Engineer: This site on the addiction module toxin RelE from Fusobacterium mixes greasy side chains with charged and polar loops. How does a 69-residue minibinder cover such a surface without stranding polar groups away from water?

The target sequence is: MPEKYFEEIDEETKIIYCYGFSNEVIKFFKKQPEIFIKFKKNIKKMVNGDKNIDIKIYQGKLKEKPEVFKKLKAFRMRIGSFRVIFLIKMENDNLKIYTFIIKADSRGDIYKN

The starting binder is: MSRAERRRRARRDDREHAALLRRVRADPDLAAKKAVFDALAEQVYDDPDPDRSVRTLGLAMRVRRVIAQ

Modelled complex:
């Protein structure tokens, strides 16, 4: 399946934020659009050096990374009761940041109905 | 890691980041500035410390913005 990308430019910084999504994450964000809005806001905070965001290295296994992200470690962002697992790549010669959002769920609740 | 240790590391990082940004701004050599960005970008992926990796990514992008100005 080809990746679907969404682009936004931040007019203040001229950084272009490109977001790609796994199929499961597309379904999640259609049900929880406010979580994607908060995710984008927090990515901008991280890029601008804000220390008040809950992002850490994701230590779990990821079996199906896109090839361009295969060697990169993943990050975990916590938003309320949800967590979002993503990979991020900076372009070398422009102001683009690619974020591939690979998983999103409620905080690993195994007993989900 | 304790809350106090986390704060001490953050303060040291802040000082180091500010010093780096001052040097990048002052350096007229564009190739040297790009080399700093490339080194920071590599550190994001190579650093075993998860919290430092996130902070290094932020620093790399601040350097990139300085280059673009």
């Amino acid at each position: 399946m080809p990746e679907k990308y969404f682009e936004e430019i931040d007019e203040e910084t001229k950084i272009i934020y490109c977001y790609g999504f796994s199929n499961e994450v597309i379904k999640f964000f259609k049900k929880q659009p406010e979580i994607f809005i908060k995710f984008k806001k927090n990515i901008k905070k991280m890029v601008n050096g804000d220390k008040n965001i809950d992002i850490k290295i994701y230590q779990g296994k990821l079996k199906e990374k896109p090839e361009v992200f295969k060697k990169l470690k993943a990050f975990r962002m916590r938003i309320g009761s949800f967590r979002v697992i993503f990979l991020i790549k900076m372009e070398n010669d422009n102001l683009k940041i690619y974020t591939f959002i690979i998983k999103a769920d409620s905080r690993g609740d195994i007993y989900k109905n | 890691m304790s809350r106090a240790e986390r704060r001490r590391r953050a303060r040291r990082d802040d000082r180091e980041h500010a010093a780096l940004l001052r040097r990048v701004r002052a350096d007229p050599d564009l190739a040297a500035k790009k080399a700093v960005f490339d080194a920071l970008a590599e550190q994001v992926y190579d650093d075993p410390d998860p919290d430092r990796s996130v902070r290094t990514l932020g620093l790399a992008m601040r350097v990139r913005r300085v280059i673009a100005q």

Analyst: Single swaps let us compare options, each against the best design so far, the parent sequence. All structures and outcomes here are computed, with no experimental backing.

Engineer: If we swap in V44K, in binder helix 2, is the predicted hold on the target any different?

Analyst: Yes, it weakens. Neither version settles into a reliable pose, so contacts cannot explain the loss. V44 stays.

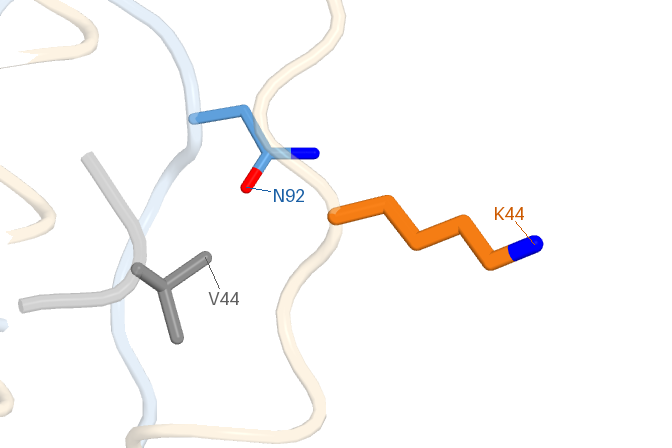
V44K near target N92, with the old binder laid onto the new pose; the old side chain is gray, the new one orange and target residues blue. Dashes in these pictures mark polar contacts in a single prediction; the text goes by what most predictions agree on, which may be fewer bonds.

Engineer: Would R64N, in helix 3, disrupt predicted binding?

Analyst: No, it greatly enhances it. The previously uncertain binder now has a defined pose, with N64 grazing target I15, E91, N92, L95 and I97. Such light contact suggests the gain comes from removing a long, charged side chain from a largely hydrophobic patch. R64N joins the parent sequence.

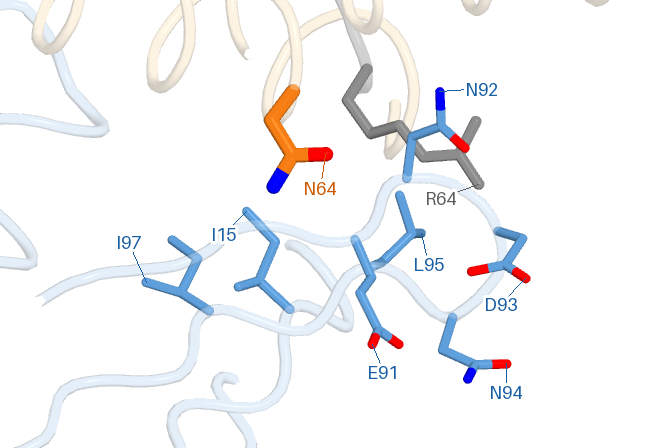
R64N among target I15, E91, N92, L95 and I97.

Engineer: Is complex formation favoured or disfavoured by Y45Q, in helix 2?

Analyst: Favoured, in the prediction, so it is carried forward. Tyrosine lies against target L72 and K73 and hydrogen-bonds to the I88 backbone. Glutamine keeps the L72 contact and bonds to the K73 backbone instead. A smaller residue may fit this loop more comfortably.

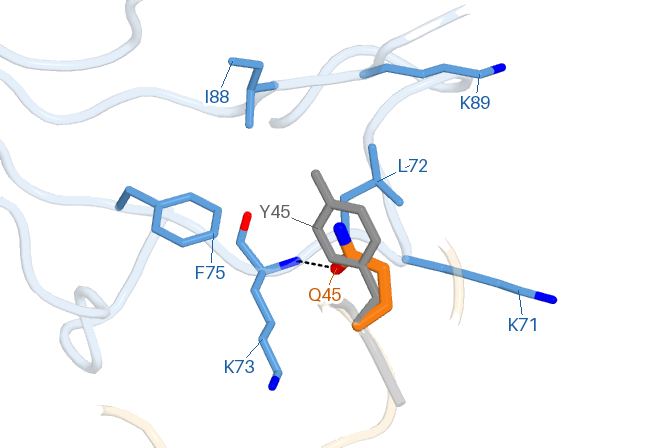
Y45Q with target L72, K73, F75 and I88.

Engineer: How would you classify the expected effect of neighbouring D46T on affinity?

Analyst: Neutral. Both residues only brush target K73, so the negative charge probably contributes little. D46 stays.

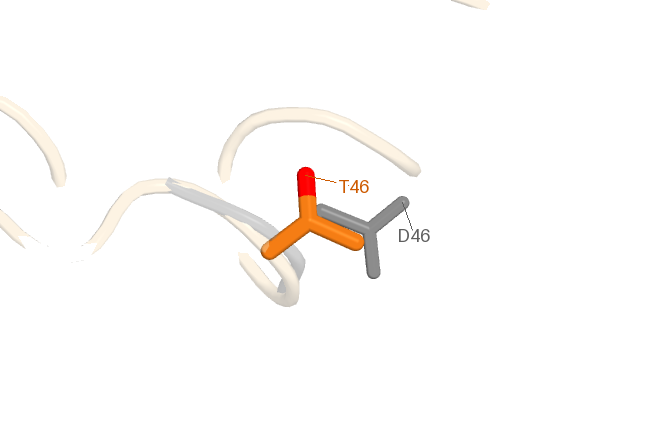
D46T, with no target residue close enough to be drawn.

Engineer: Does P50V, in helix 3, enhance binding?

Analyst: No, predicted binding falls sharply. Proline rests on target I57, whereas the valine variant cannot be placed reliably. Proline's ring restricts the backbone, so it may set local geometry in a way valine cannot. P50 stays.

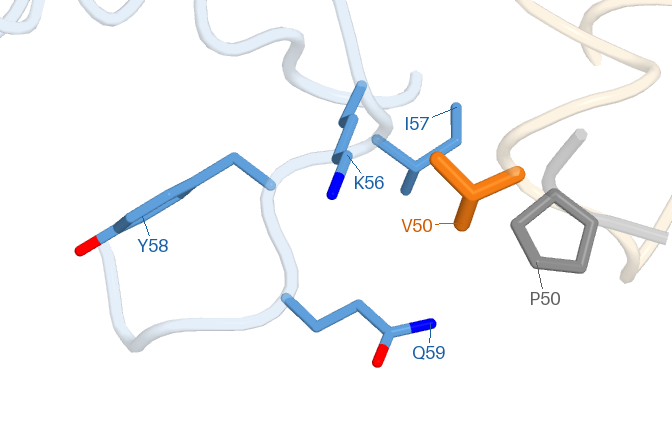
P50V laid onto the earlier design's pose, beside target K56, I57, Y58 and Q59.

Engineer: Suppose I claim that N64L is a better predicted binder than the parent sequence. Agree or disagree?

Analyst: Agree, and it is kept. Asparagine only skims the target, while leucine nestles against its I15, M90, N92 and I97. Burying a nonpolar side chain there plausibly outweighs the contact lost between binder L57 and target M46.

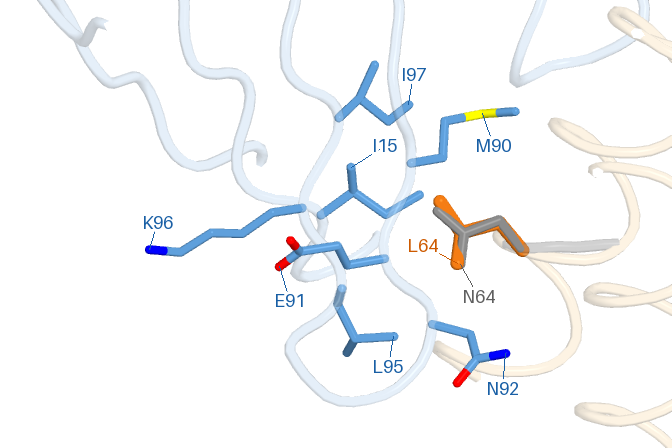
N64L among target I15, M90, N92 and I97.

Engineer: With Q45V, does the binder hold on any differently?

Analyst: Not really; the modelled hold is about the same, and Q45 stays. Valine loses the hydrogen bond to the target's K73 backbone and only grazes K71, L72 and K73. That bond therefore looks dispensable, and glutamine's earlier gain may owe more to removing tyrosine.

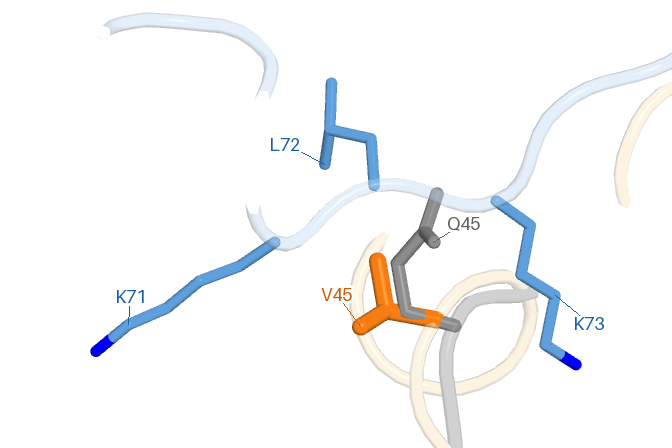
Q45V beside target K71, L72 and K73.

Engineer: Would V44R disrupt binding?

Analyst: Yes, predicted binding is badly disrupted, so V44 stays. Valine's backbone hydrogen-bonds to target K73, but the arginine variant shifts pose and leaves R44 just reaching target M90. Binder Q45 loses its bond to K73, and binder V54 leaves target I57. Together with V44K, this suggests long cationic side chains fit poorly here, perhaps because the target loop is rich in lysine.

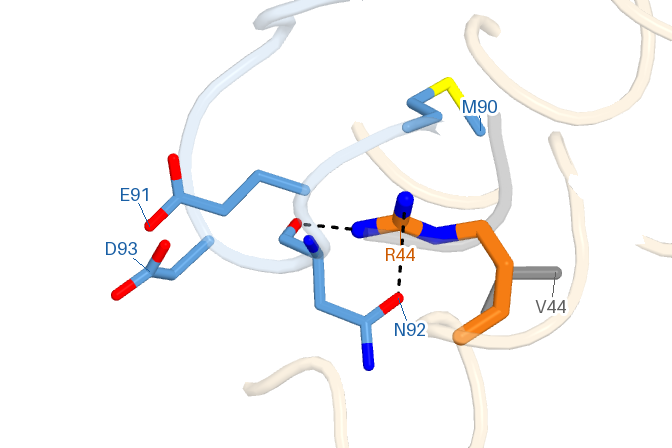
V44R near target M90, E91, N92 and D93, with the old binder laid onto the new pose.

Engineer: Does D46S favour or disfavour complex formation?

Analyst: Neither, by prediction. Serine, like aspartate and threonine, makes only glancing contact with target K73, which suggests a peripheral position. The parent sequence stands.

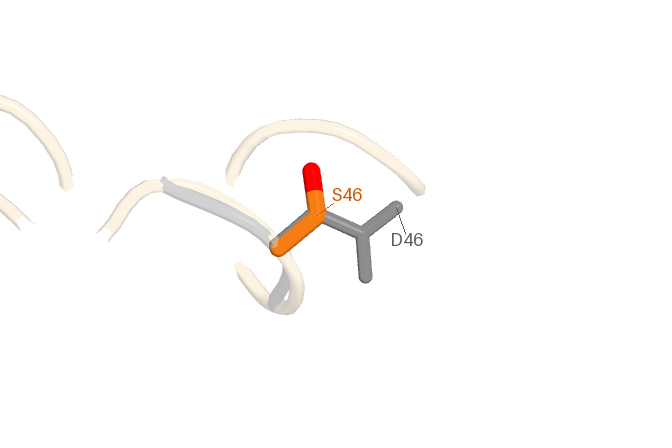
D46S, with no target residue near enough to show.

Engineer: Is L64F expected to be affinity-enhancing, affinity-reducing or neutral?

Analyst: Neutral. The ring keeps leucine's partners and adds target E91 and L95. Elsewhere, binder A68 gains target I15, while binder L57 loses target I88. These changes may offset each other, or leucine may already cover enough of the patch. L64 stays.

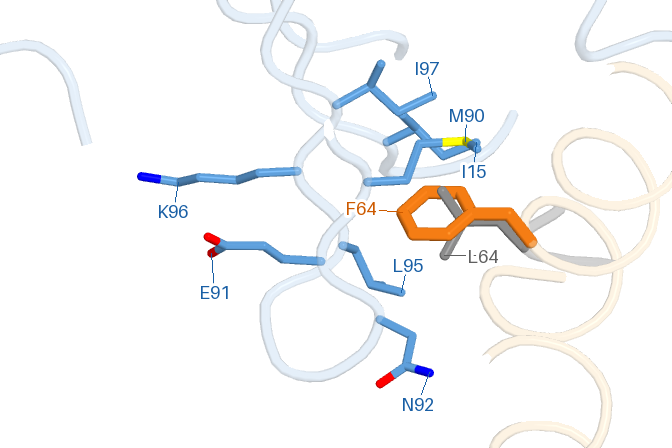
L64F among target I15, M90, E91, N92, L95 and I97.

Engineer: Does D38Q, in helix 2, enhance binding?

Analyst: No, computed binding is essentially unaltered. Aspartate's hydrogen bond to target N92 gives way to a faint touch. Polar bonds compete with water, so this one may be worth little. D38 stays.

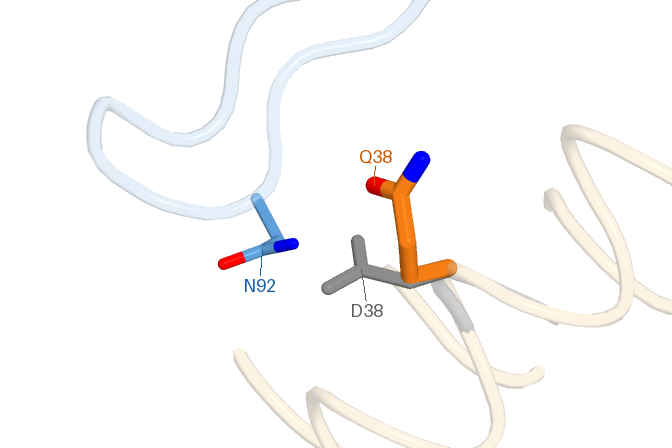
D38Q beside target N92.

Engineer: My claim for this trial is that L57I, in helix 3, is a better predicted binder. Do you agree?

Analyst: I disagree; it is predicted to bind far worse. Leucine sits on target F75 and I88, while isoleucine meets M46 and M90 in a shifted pose. Binder S53 and V54 both leave target I57, and new contacts, such as binder A60 with target M90, do not compensate. Branching closer to the backbone probably spoils the fit. L57 stays.

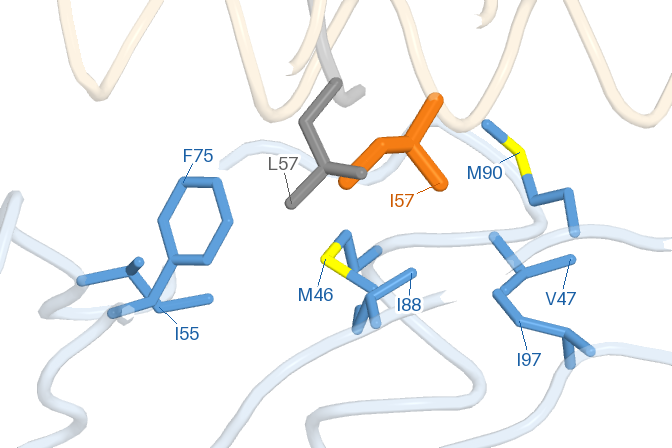
L57I among target M46, F75, I88 and M90.

Engineer: If we swap in G58Y next door, does the hold change?

Analyst: Not appreciably, in the prediction. Glycine scarcely reaches target M46, whereas tyrosine leans on M46 and K51 and hydrogen-bonds to the I53 backbone. A close approach of like charges, binder R62 and target K51, also disappears. The contacts do not explain why this brings no gain. G58 stays.

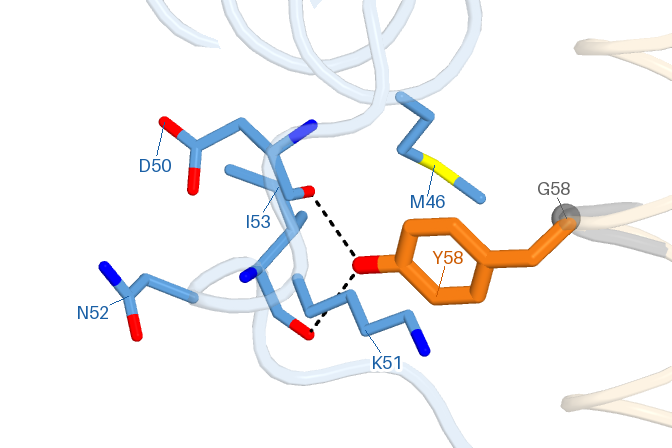
G58Y with target M46, K51 and I53.

Engineer: Would G58V disrupt binding?

Analyst: No, modelled binding looks undisturbed. Valine brushes target M46 much as glycine does, so this position seems to have room to spare. The parent sequence is unchanged.

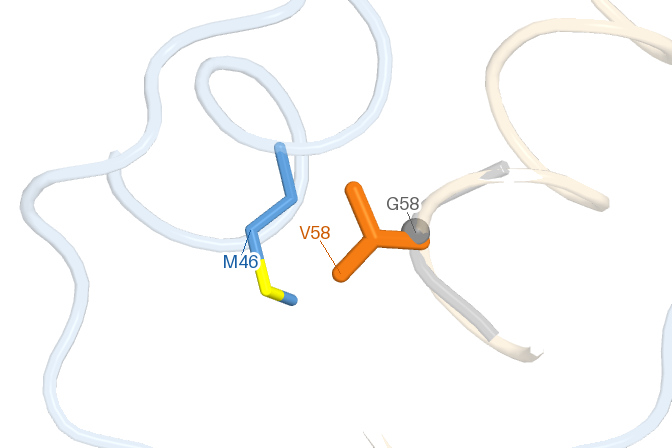
G58V beside target M46.

Engineer: Is complex formation favoured or disfavoured by F37M, in helix 2?

Analyst: Neither is predicted, so F37 stays. Both residues cover target M90 and N92, suggesting that a flexible nonpolar chain can replace the ring. Added contacts from binder K34, L64 and A68 to target N92, L95 and I15, respectively, bring no clear benefit.

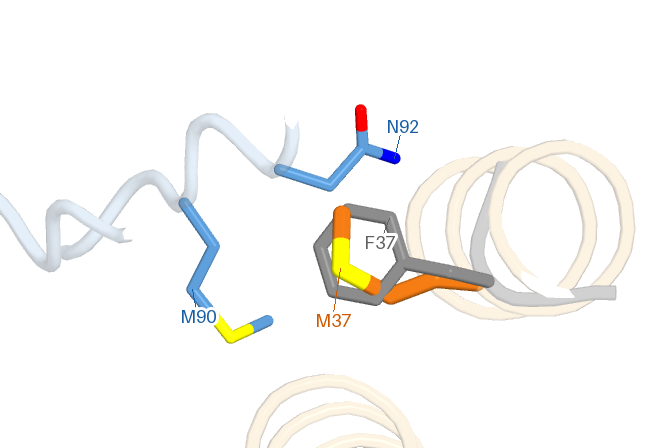
F37M with target M90 and N92.

Engineer: How do you classify K34Q, also in helix 2, for predicted affinity?

Analyst: Neutral. Lysine lies against target N92, and glutamine does too while adding a hydrogen bond. As at binder position 38, a bond to N92 appears to matter little. K34 stays.

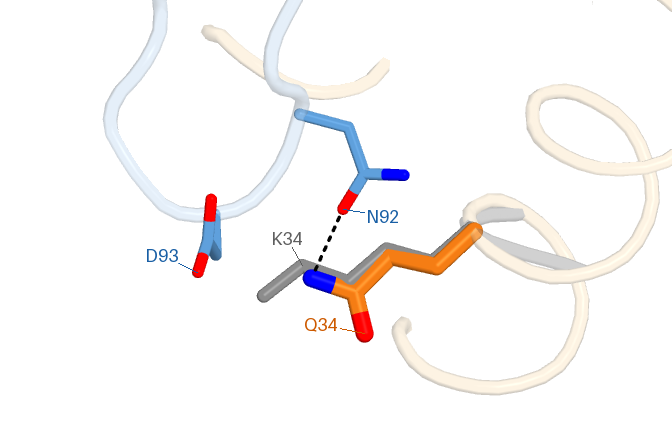
K34Q beside target N92 and D93.

Engineer: Does D14E, in helix 1, enhance binding?

Analyst: No, it reduces predicted binding. Aspartate forms a salt bridge with target K51, while glutamate finds no lasting contact. The charge is the same, so the extra length probably misplaces the carboxylate. D14 stays.

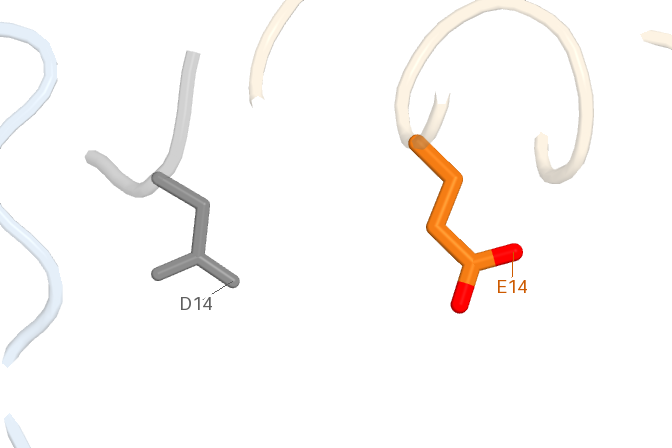
D14E, with the old binder laid onto the new pose and no target residue close enough to be drawn.

Engineer: Which design ranks best overall?

Analyst: The one carrying Y45Q and leucine at position 64, reached through R64N and then N64L. It ranks far above the start and has a confidently predicted interface.

Its sequence is: MSRAERRRRARRDDREHAALLRRVRADPDLAAKKAVFDALAEQVQDDPDPDRSVRTLGLAMRVLRVIAQ

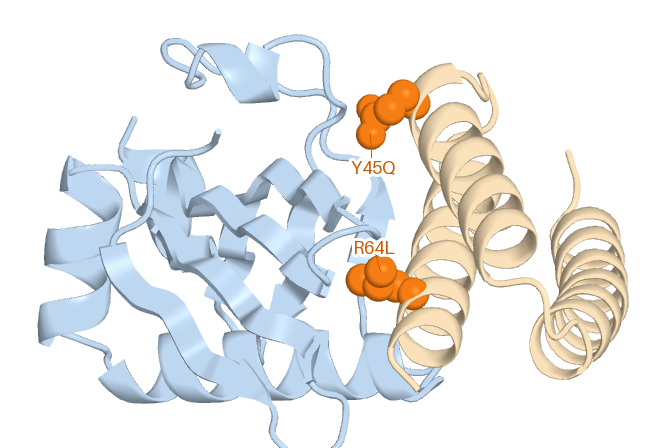
The whole final complex, with the target pale blue, the binder pale orange and side chains that differ from the start as orange spheres.

Engineer: What does this target want from a binder?

Analyst: The predictions favour a well-fitted nonpolar face on helix 3. That means proline at 50 against target I57, leucine at 57 against target F75 and I88, and leucine or phenylalanine at 64 against target I15, M90 and I97. Binder V54 and M61 extend that face, though no trial tests them.

Around it, they favour valine at 44 and a modest residue such as glutamine or valine at 45, both by the target's K73 loop, plus aspartate at 14 for target K51. Binder positions 34, 37, 38, 46 and 58 tolerate the swaps tried, and extra contacts alone promise no gain. The predictions argue against lysine or arginine at 44, tyrosine at 45, arginine at 64 and valine at 50, and even against the conservative-looking L57I and D14E.